Side-chain changes in a minibinder for a Panacea domain protein

The target is the antitoxin SocA-like Panacea domain-containing protein.

Target sequence: MPESIDVANYFLTLEGETGEISNLKLQKLVYYAQGFSLALLGAPLFEERIEAWMHGPVVADLYRRFSQHGSNPIPMPAVFEPTCFSRDQTRLIKEVFEVYGQYSAWKLRQLTHEEDPWRDNYQEGAFSREIPRDEMQRYFRNHLVN

Starting binder: PKEQPPPLFAAWLQALADGSPAASELFLEVLRLLVRVYAAEGVRRERGDDEEDAMTDAELYEEARDDIERNEGPGRDR

Modelled complex:
């Protein structure tokens, strides 16, 4: 089973040396990858929980791994081999990057704020709440079934 | 009642249920369609038609600094 850090490193590798992906943007890309995986593959990409933070969904432990960069772009990893992903998982991550990777952290934040998974679980001023996987799967599938 | 799902998605689900080798190719087509539709629909919904003053990553980070610190540290009091 891949971990959230594996997904994050894949996005950073796809971005390459001219990287402009901040920690905030990376969390949104990882969130969308998980959401589409739940909806289309019927399984999570990673087991870590996603939480509703002020500026959108975040994997807390993943955020902390890159917190030294503050708001600055995160460099691509020196070595990364995506061997932990299946063919369909690889296709999913690449497509999420192609489509959502073009947007700034601000735009991605705006998108997540208008979507039920974050909106139903954000609680101001307290410890963050988990965004349950079944709520994410249901939301992303509604546009597939409806 | 809501709109029916795209015929491509239904075909993909059927191919999965049948164990058809076509499921992998249909998955890629479903993926491409739906990721693009979701992104485009989301952008239209957020009222991006106005000239919006987008915040930088640094501005977003500063706005949420207290929230970030609270959620990174276990056991913080409210």
């Amino acid at each position: 089973m891949p971990e959230s850090i594996d997904v994050a490193n894949y996005f950073l590798t796809l971005e390459g040396e001219t990287g402009e992906i901040s920690n905030l943007k990376l969390q949104k890309l990882v969130y969308y990858a998980q959401g589409f995986s739940l909806a289309l593959l019927g399984a999570p990409l990673f087991e870590e929980r996603i939480e509703a933070w002020m500026h959108g969904p975040v994997v807390a432990d993943l955020y902390r791994r890159f917190s030294q960069h503050g708001s600055n772009p995160i460099p691509m990893p020196a070595v990364f081999e995506p061997t932990c992903f299946s063919r369909d998982q690889t296709r999913l991550i690449k497509e999420v990057f192609e489509v959502y990777g073009q947007y700034s952290a601000w735009k991605l934040r705006q998108l997540t704020h208008e979507e039920d998974p974050w909106r139903d679980n954000y609680q101001e001023g307290a410890f963050s709440r988990e965004i349950p996987r079944d709520e994410m799967q249901r939301y992303f599938r509604n546009h597939l079934v409806n | 009642p809501k709109e029916q799902p795209p015929p491509l998605f239904a075909a993909w689900l059927q191919a999965l249920a049948d164990g058809s080798p076509a499921a992998s190719e249909l998955f890629l087509e479903v993926l491409r369609l739906l990721v693009r539709v979701y992104a485009a629909e989301g952008v239209r919904r957020e009222r991006g038609d106005d000239e919006e003053d987008a915040m930088t990553d640094a501005e977003l980070y500063e706005e949420a600094r207290d929230d970030i610190e609270r959620n990174e540290g276990p056991g913080r009091d409210r």

All structures and binding outcomes here are a model's predictions, with nothing measured.

1. What does L28R do in the binder's second helix? Predicted affinity falls. L28 lies against target R91, and with arginine in its place the binder cannot be positioned reliably. Repulsion between two positive side chains is a plausible cause.

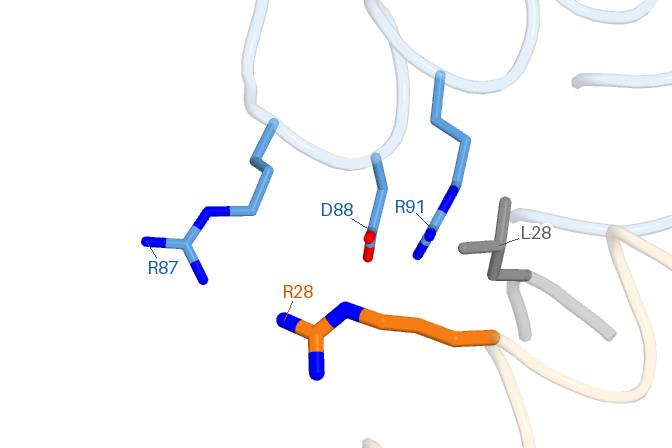
L28R near target R87, D88 and R91, with the old side chain gray, the new one orange and target residues blue. Here and below, any dashes link polar atoms that lie close in one sampled model; a bond that most other predictions lack is treated as absent in the text.

2. How does A39I/N71D fare, with mutations in the second and third helices? Computed binding goes down. Binder A39 sits against target Y100, while N71 touches target W53 and hydrogen-bonds to S128. The variant has no dependable pose. Isoleucine may crowd the tyrosine, or aspartate may lack a needed hydrogen-bond donor.

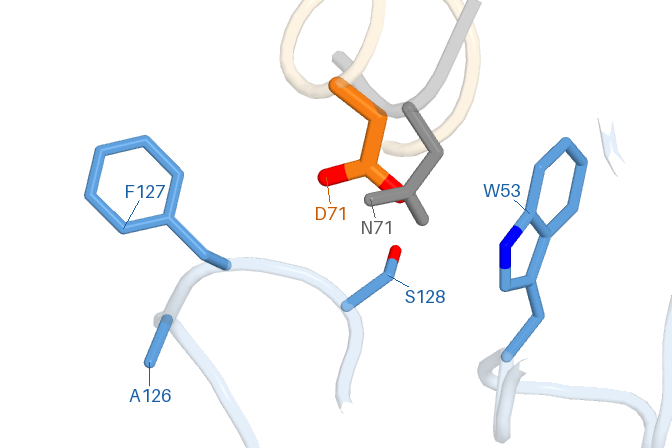
N71D with target W53, F127 and S128.

3. What about E46A/E72L, which replaces two glutamates? Predicted affinity rises sharply, and this becomes the running best. Binder A46 loosens the contact E46 had with target Q110. In the third helix, E72 only grazed the target, whereas L72 nestles against its W53, A60, Y63 and R64, with a backbone hydrogen bond to R64. Leucine probably suits this aromatic patch, though neither mutation is tested alone.

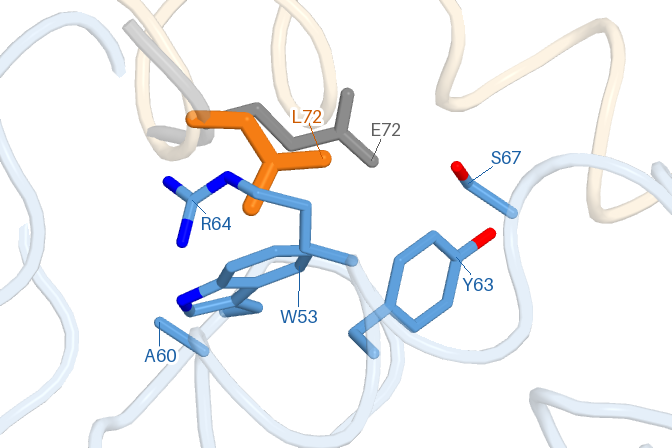
E72L with target W53, A60, Y63 and R64.

4. Does removing a hydroxyl through Y38F matter? Predicted affinity is about unchanged, so tyrosine stays. This second-helix position loses its hydrogen bond to target E115 but remains among target F36, Y139, F140, H143 and L144. Packing appears to matter more than that bond.

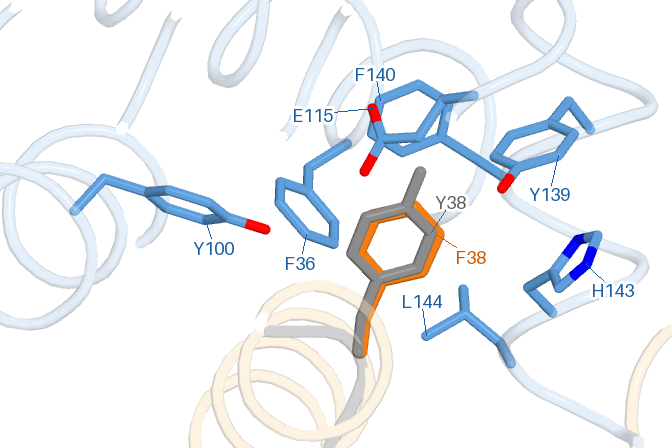
Y38F with target F36, E115, Y139, F140, H143 and L144.

5. What happens with V43A, farther along the same helix? Predicted affinity decreases. Valine rests on target Y103, which alanine hardly reaches. The missing methyl groups probably supplied useful nonpolar contact with the ring.

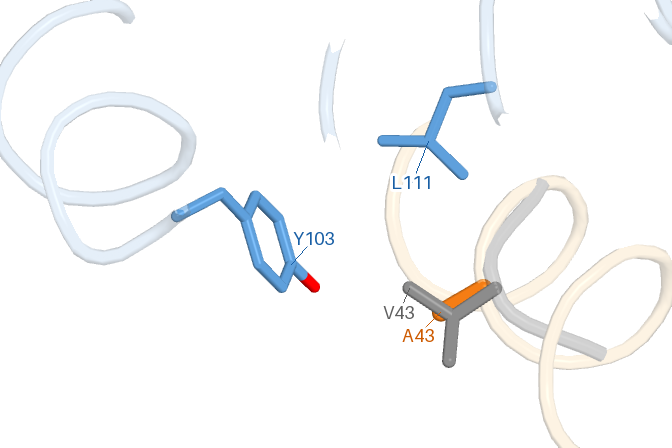
V43A with target Y103 and L111.

6. How does the binder respond to Y38P/D50M? Computed binding goes down steeply. The pose shifts, and P38 leaves the target's aromatic cluster, merely brushing its Q102. Binder loop position 50 contributes little contact before or after. Proline is the likelier culprit, since it removes a large side chain and can disrupt a helix.

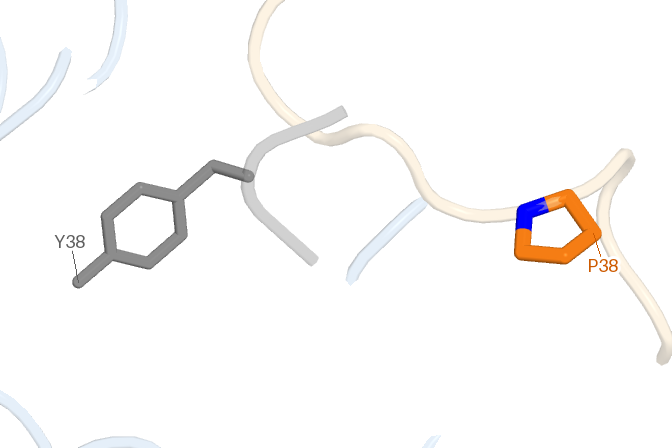
Y38P, with the old binder laid onto the new pose and no target residue near enough to draw.

7. And V35I/Y38M? Computed binding holds roughly level, and neither mutation is kept. Binder I35 adds target V96 and Y100 to valine's contacts. M38 retains target F36, Y139, F140 and H143 but gives up E115 and L144. Methionine may be an adequate substitute for the ring, or a gain may be offsetting a loss.

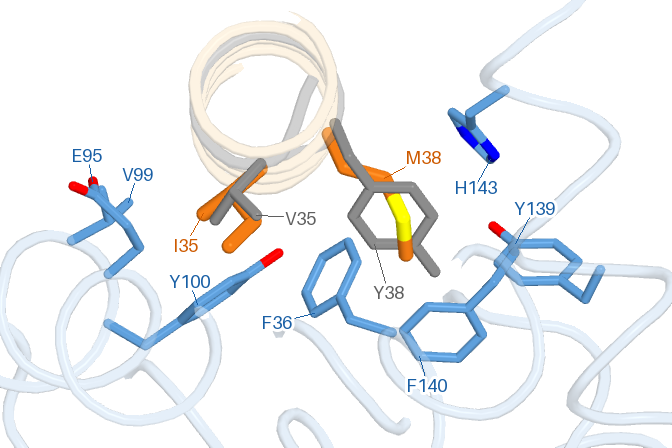
V35I/Y38M with target F36, E95, V99, Y100, Y139, F140 and H143.

8. What follows from R76F in the binder's tail? Predicted affinity is higher, so it joins E46A/E72L in the running best. Arginine formed a salt bridge with target E51 and touched F127. Phenylalanine instead makes a backbone hydrogen bond to target S67, and binder L34 gains contact with target L40. The tail may settle more favorably, but these contacts do not explain a preference for the ring.

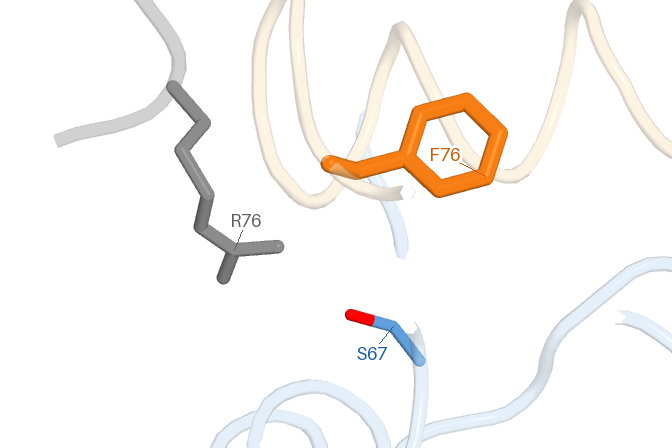
R76F with target S67, the old binder laid onto the new pose.

9. Where does V30I/I68A lead? Predicted affinity is lower. Binder position 30 loses its faint contact with target L40 and L144. A68 still meets target W53 and Y63, while binder L60 loses target L24. Alanine may cover the two rings less fully, although either mutation could be responsible.

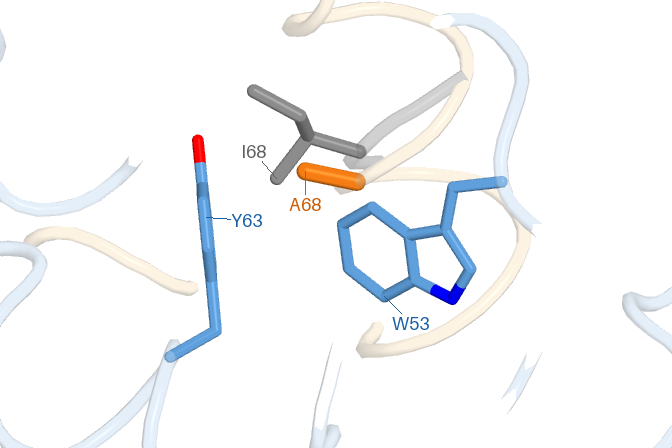
I68A with target W53 and Y63.

10. What is the effect of A39G? It is expected to reduce affinity greatly. Alanine presses against target Y100 and makes a backbone hydrogen bond to it, while glycine only skims V99 and Y100. Both the lost methyl group and glycine's tendency to loosen helices could contribute.

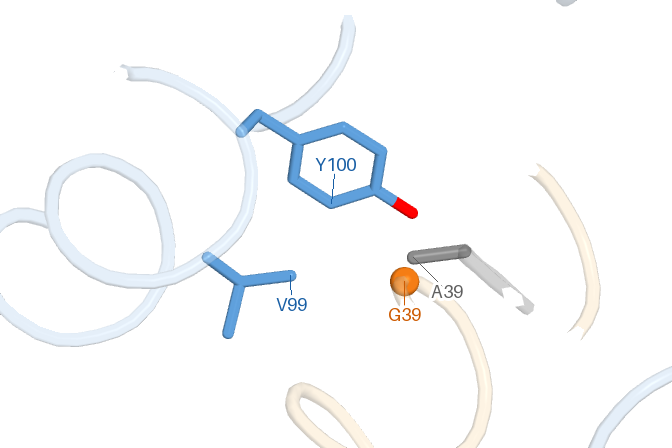
A39G with target V99 and Y100.

11. How does P6R/V35Q compare? Predicted affinity falls a long way. In the binder's first helix, P6 lightly touched target H143 and L144, and R6 reaches V145. Binder Q35 hydrogen-bonds to target E95 but loses valine's packing with F36 and Y100. A polar amide probably fits this largely hydrophobic site poorly, though R6 may share the blame.

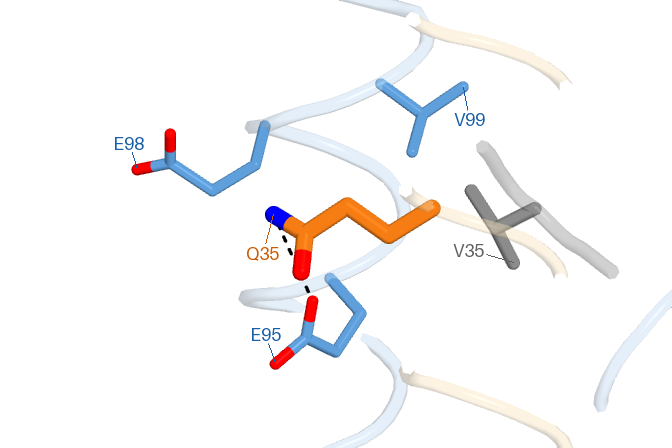
V35Q with target E95, E98 and V99, the old binder laid onto the new pose.

12. What should we expect from L60P/D77F? Computed binding goes down drastically, and no trustworthy pose emerges. Binder L60 sat among target L24, H55 and W106, with a backbone hydrogen bond to H55, while D77 only brushed target S67 and Q68. Proline could spoil both the packing and the third helix, making it the stronger suspect.

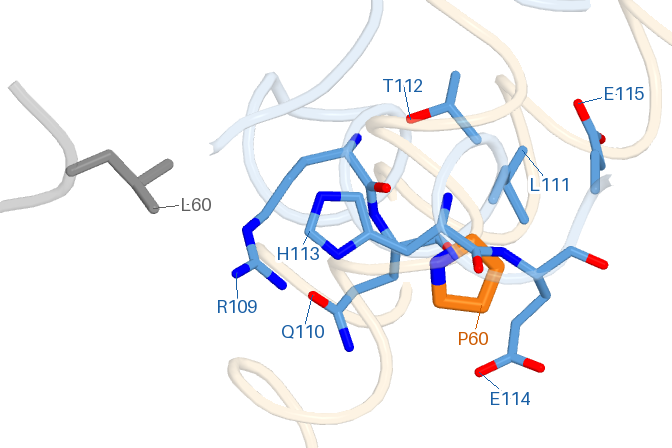
L60P with target R109 through E115, the variant laid onto the earlier design's pose.

13. What comes of A58V/L60K in that helix? Predicted affinity decreases sharply, and the binder's placement is uncertain. Its A58 had only marginal contact with target S71. Placing charged lysine among target L24, H55 and W106 seems the greater cost, but the pair cannot establish that.

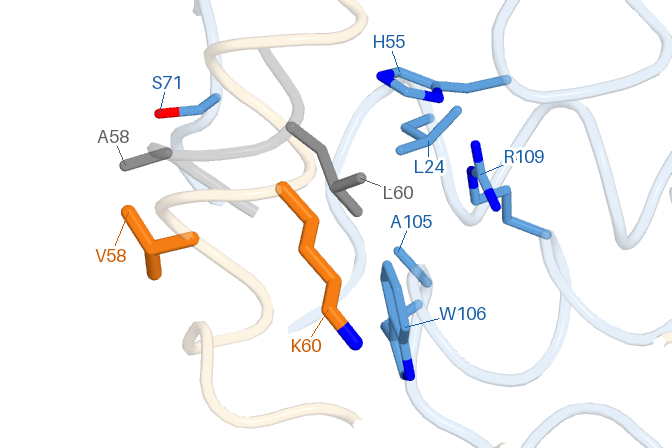
A58V/L60K with target L24, H55, S71 and W106, the variant laid onto the earlier design's pose.

14. What if the third helix carries D67I? Predicted affinity is far lower, with no reliable pose. Aspartate touched target M54 and hydrogen-bonded to its backbone. Isoleucine's side chain cannot make that bond, which suggests this spot needs a polar partner.

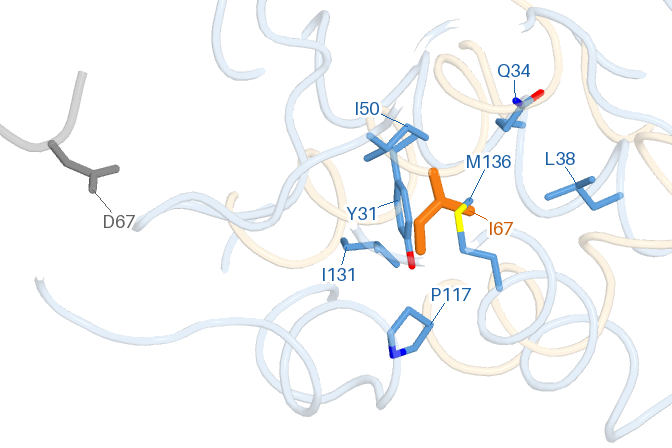
D67I with target Y31, Q34, L38 and I50, the variant laid onto the earlier design's pose.

15. How do the two leucines of P5L/I68L fare? Predicted affinity increases greatly, and both enter the running best. Binder P5 scarcely met target L144, whereas L5 leans on H143. Nearby, binder K2 gains target H143, and binder F9 gains target L40 and R141. L68 keeps isoleucine's partners, target W53 and Y63. Closer engagement of the first helix, a better fit against those rings, or both may explain the result.

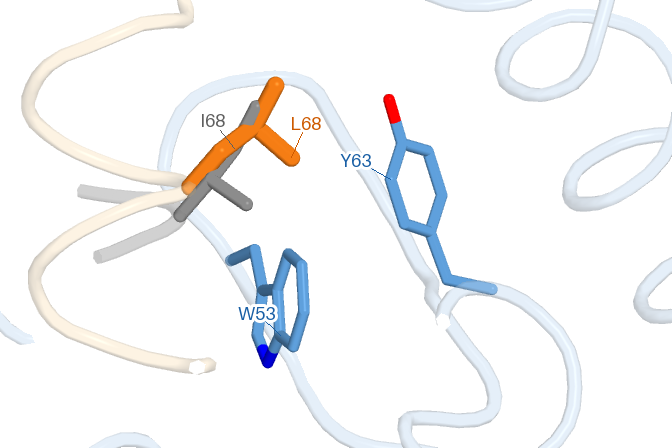
I68L with target W53 and Y63.

16. And the two leucines of M55L/Y61L? Computed binding goes down by a wide margin. Binder loop position 55 still touches target W106, and third-helix position 61 still touches target G70 and S71, so local contacts offer no explanation. Farther away, binder K2 and L5 lose target H143, and binder P6 loses target L144.

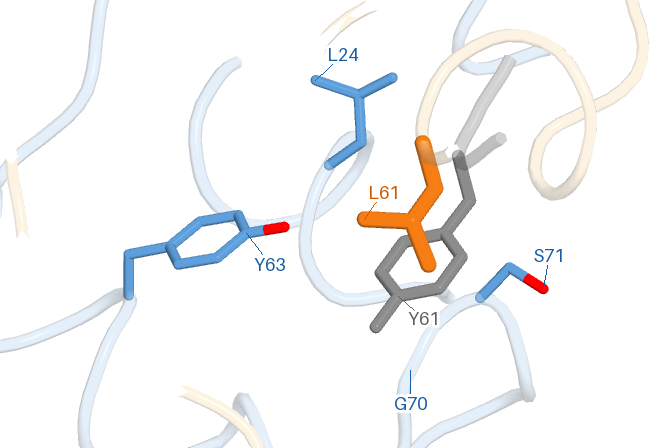
Y61L with target L24, Y63, G70 and S71.

The best design overall carries P5L/E46A/I68L/E72L/R76F, and its predicted affinity is far higher than that of the start.

Final binder: PKEQLPPLFAAWLQALADGSPAASELFLEVLRLLVRVYAAEGVRRARGDDEEDAMTDAELYEEARDDLERNLGPGFDR

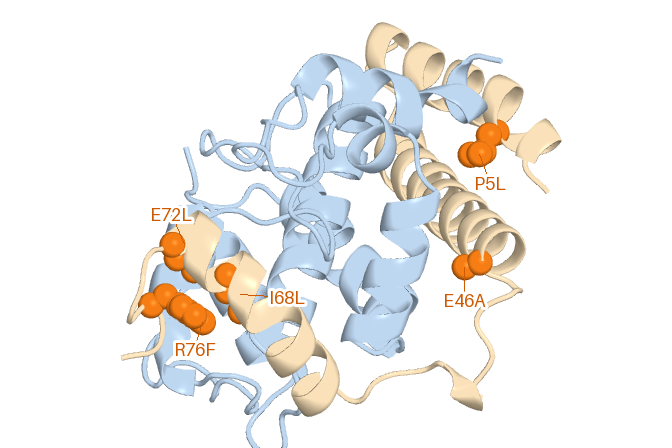
The whole final complex, with the target pale blue, the binder pale orange and side chains that differ from the start as orange spheres.

What, then, does this target want? Along the binder's second helix, the predictions favor a nonpolar face: L28 against target R91, valine or perhaps isoleucine at 35 against target F36 and Y100, compact A39 against Y100, and V43 against target Y103. Binder position 38 calls for a large hydrophobic side chain, with the hydroxyl optional. Beside it, binder L5 and F9 extend the interface over target H143 and L144.

On the third helix, the predictions favor leucine at 60 for target L24, H55 and W106, and leucines at 68 and 72 for target W53 and Y63. They also favor keeping binder M55 and Y61, although all of these preferences come from paired mutations. Single mutations support a hydrogen-bonding aspartate at binder position 67 and phenylalanine over arginine at 76.

The predictions argue against proline or glycine at these helical contacts, positive charge at binder positions 28 or 60, a polar side chain at 35, and trimming the side chains that cover the target's aromatic rings.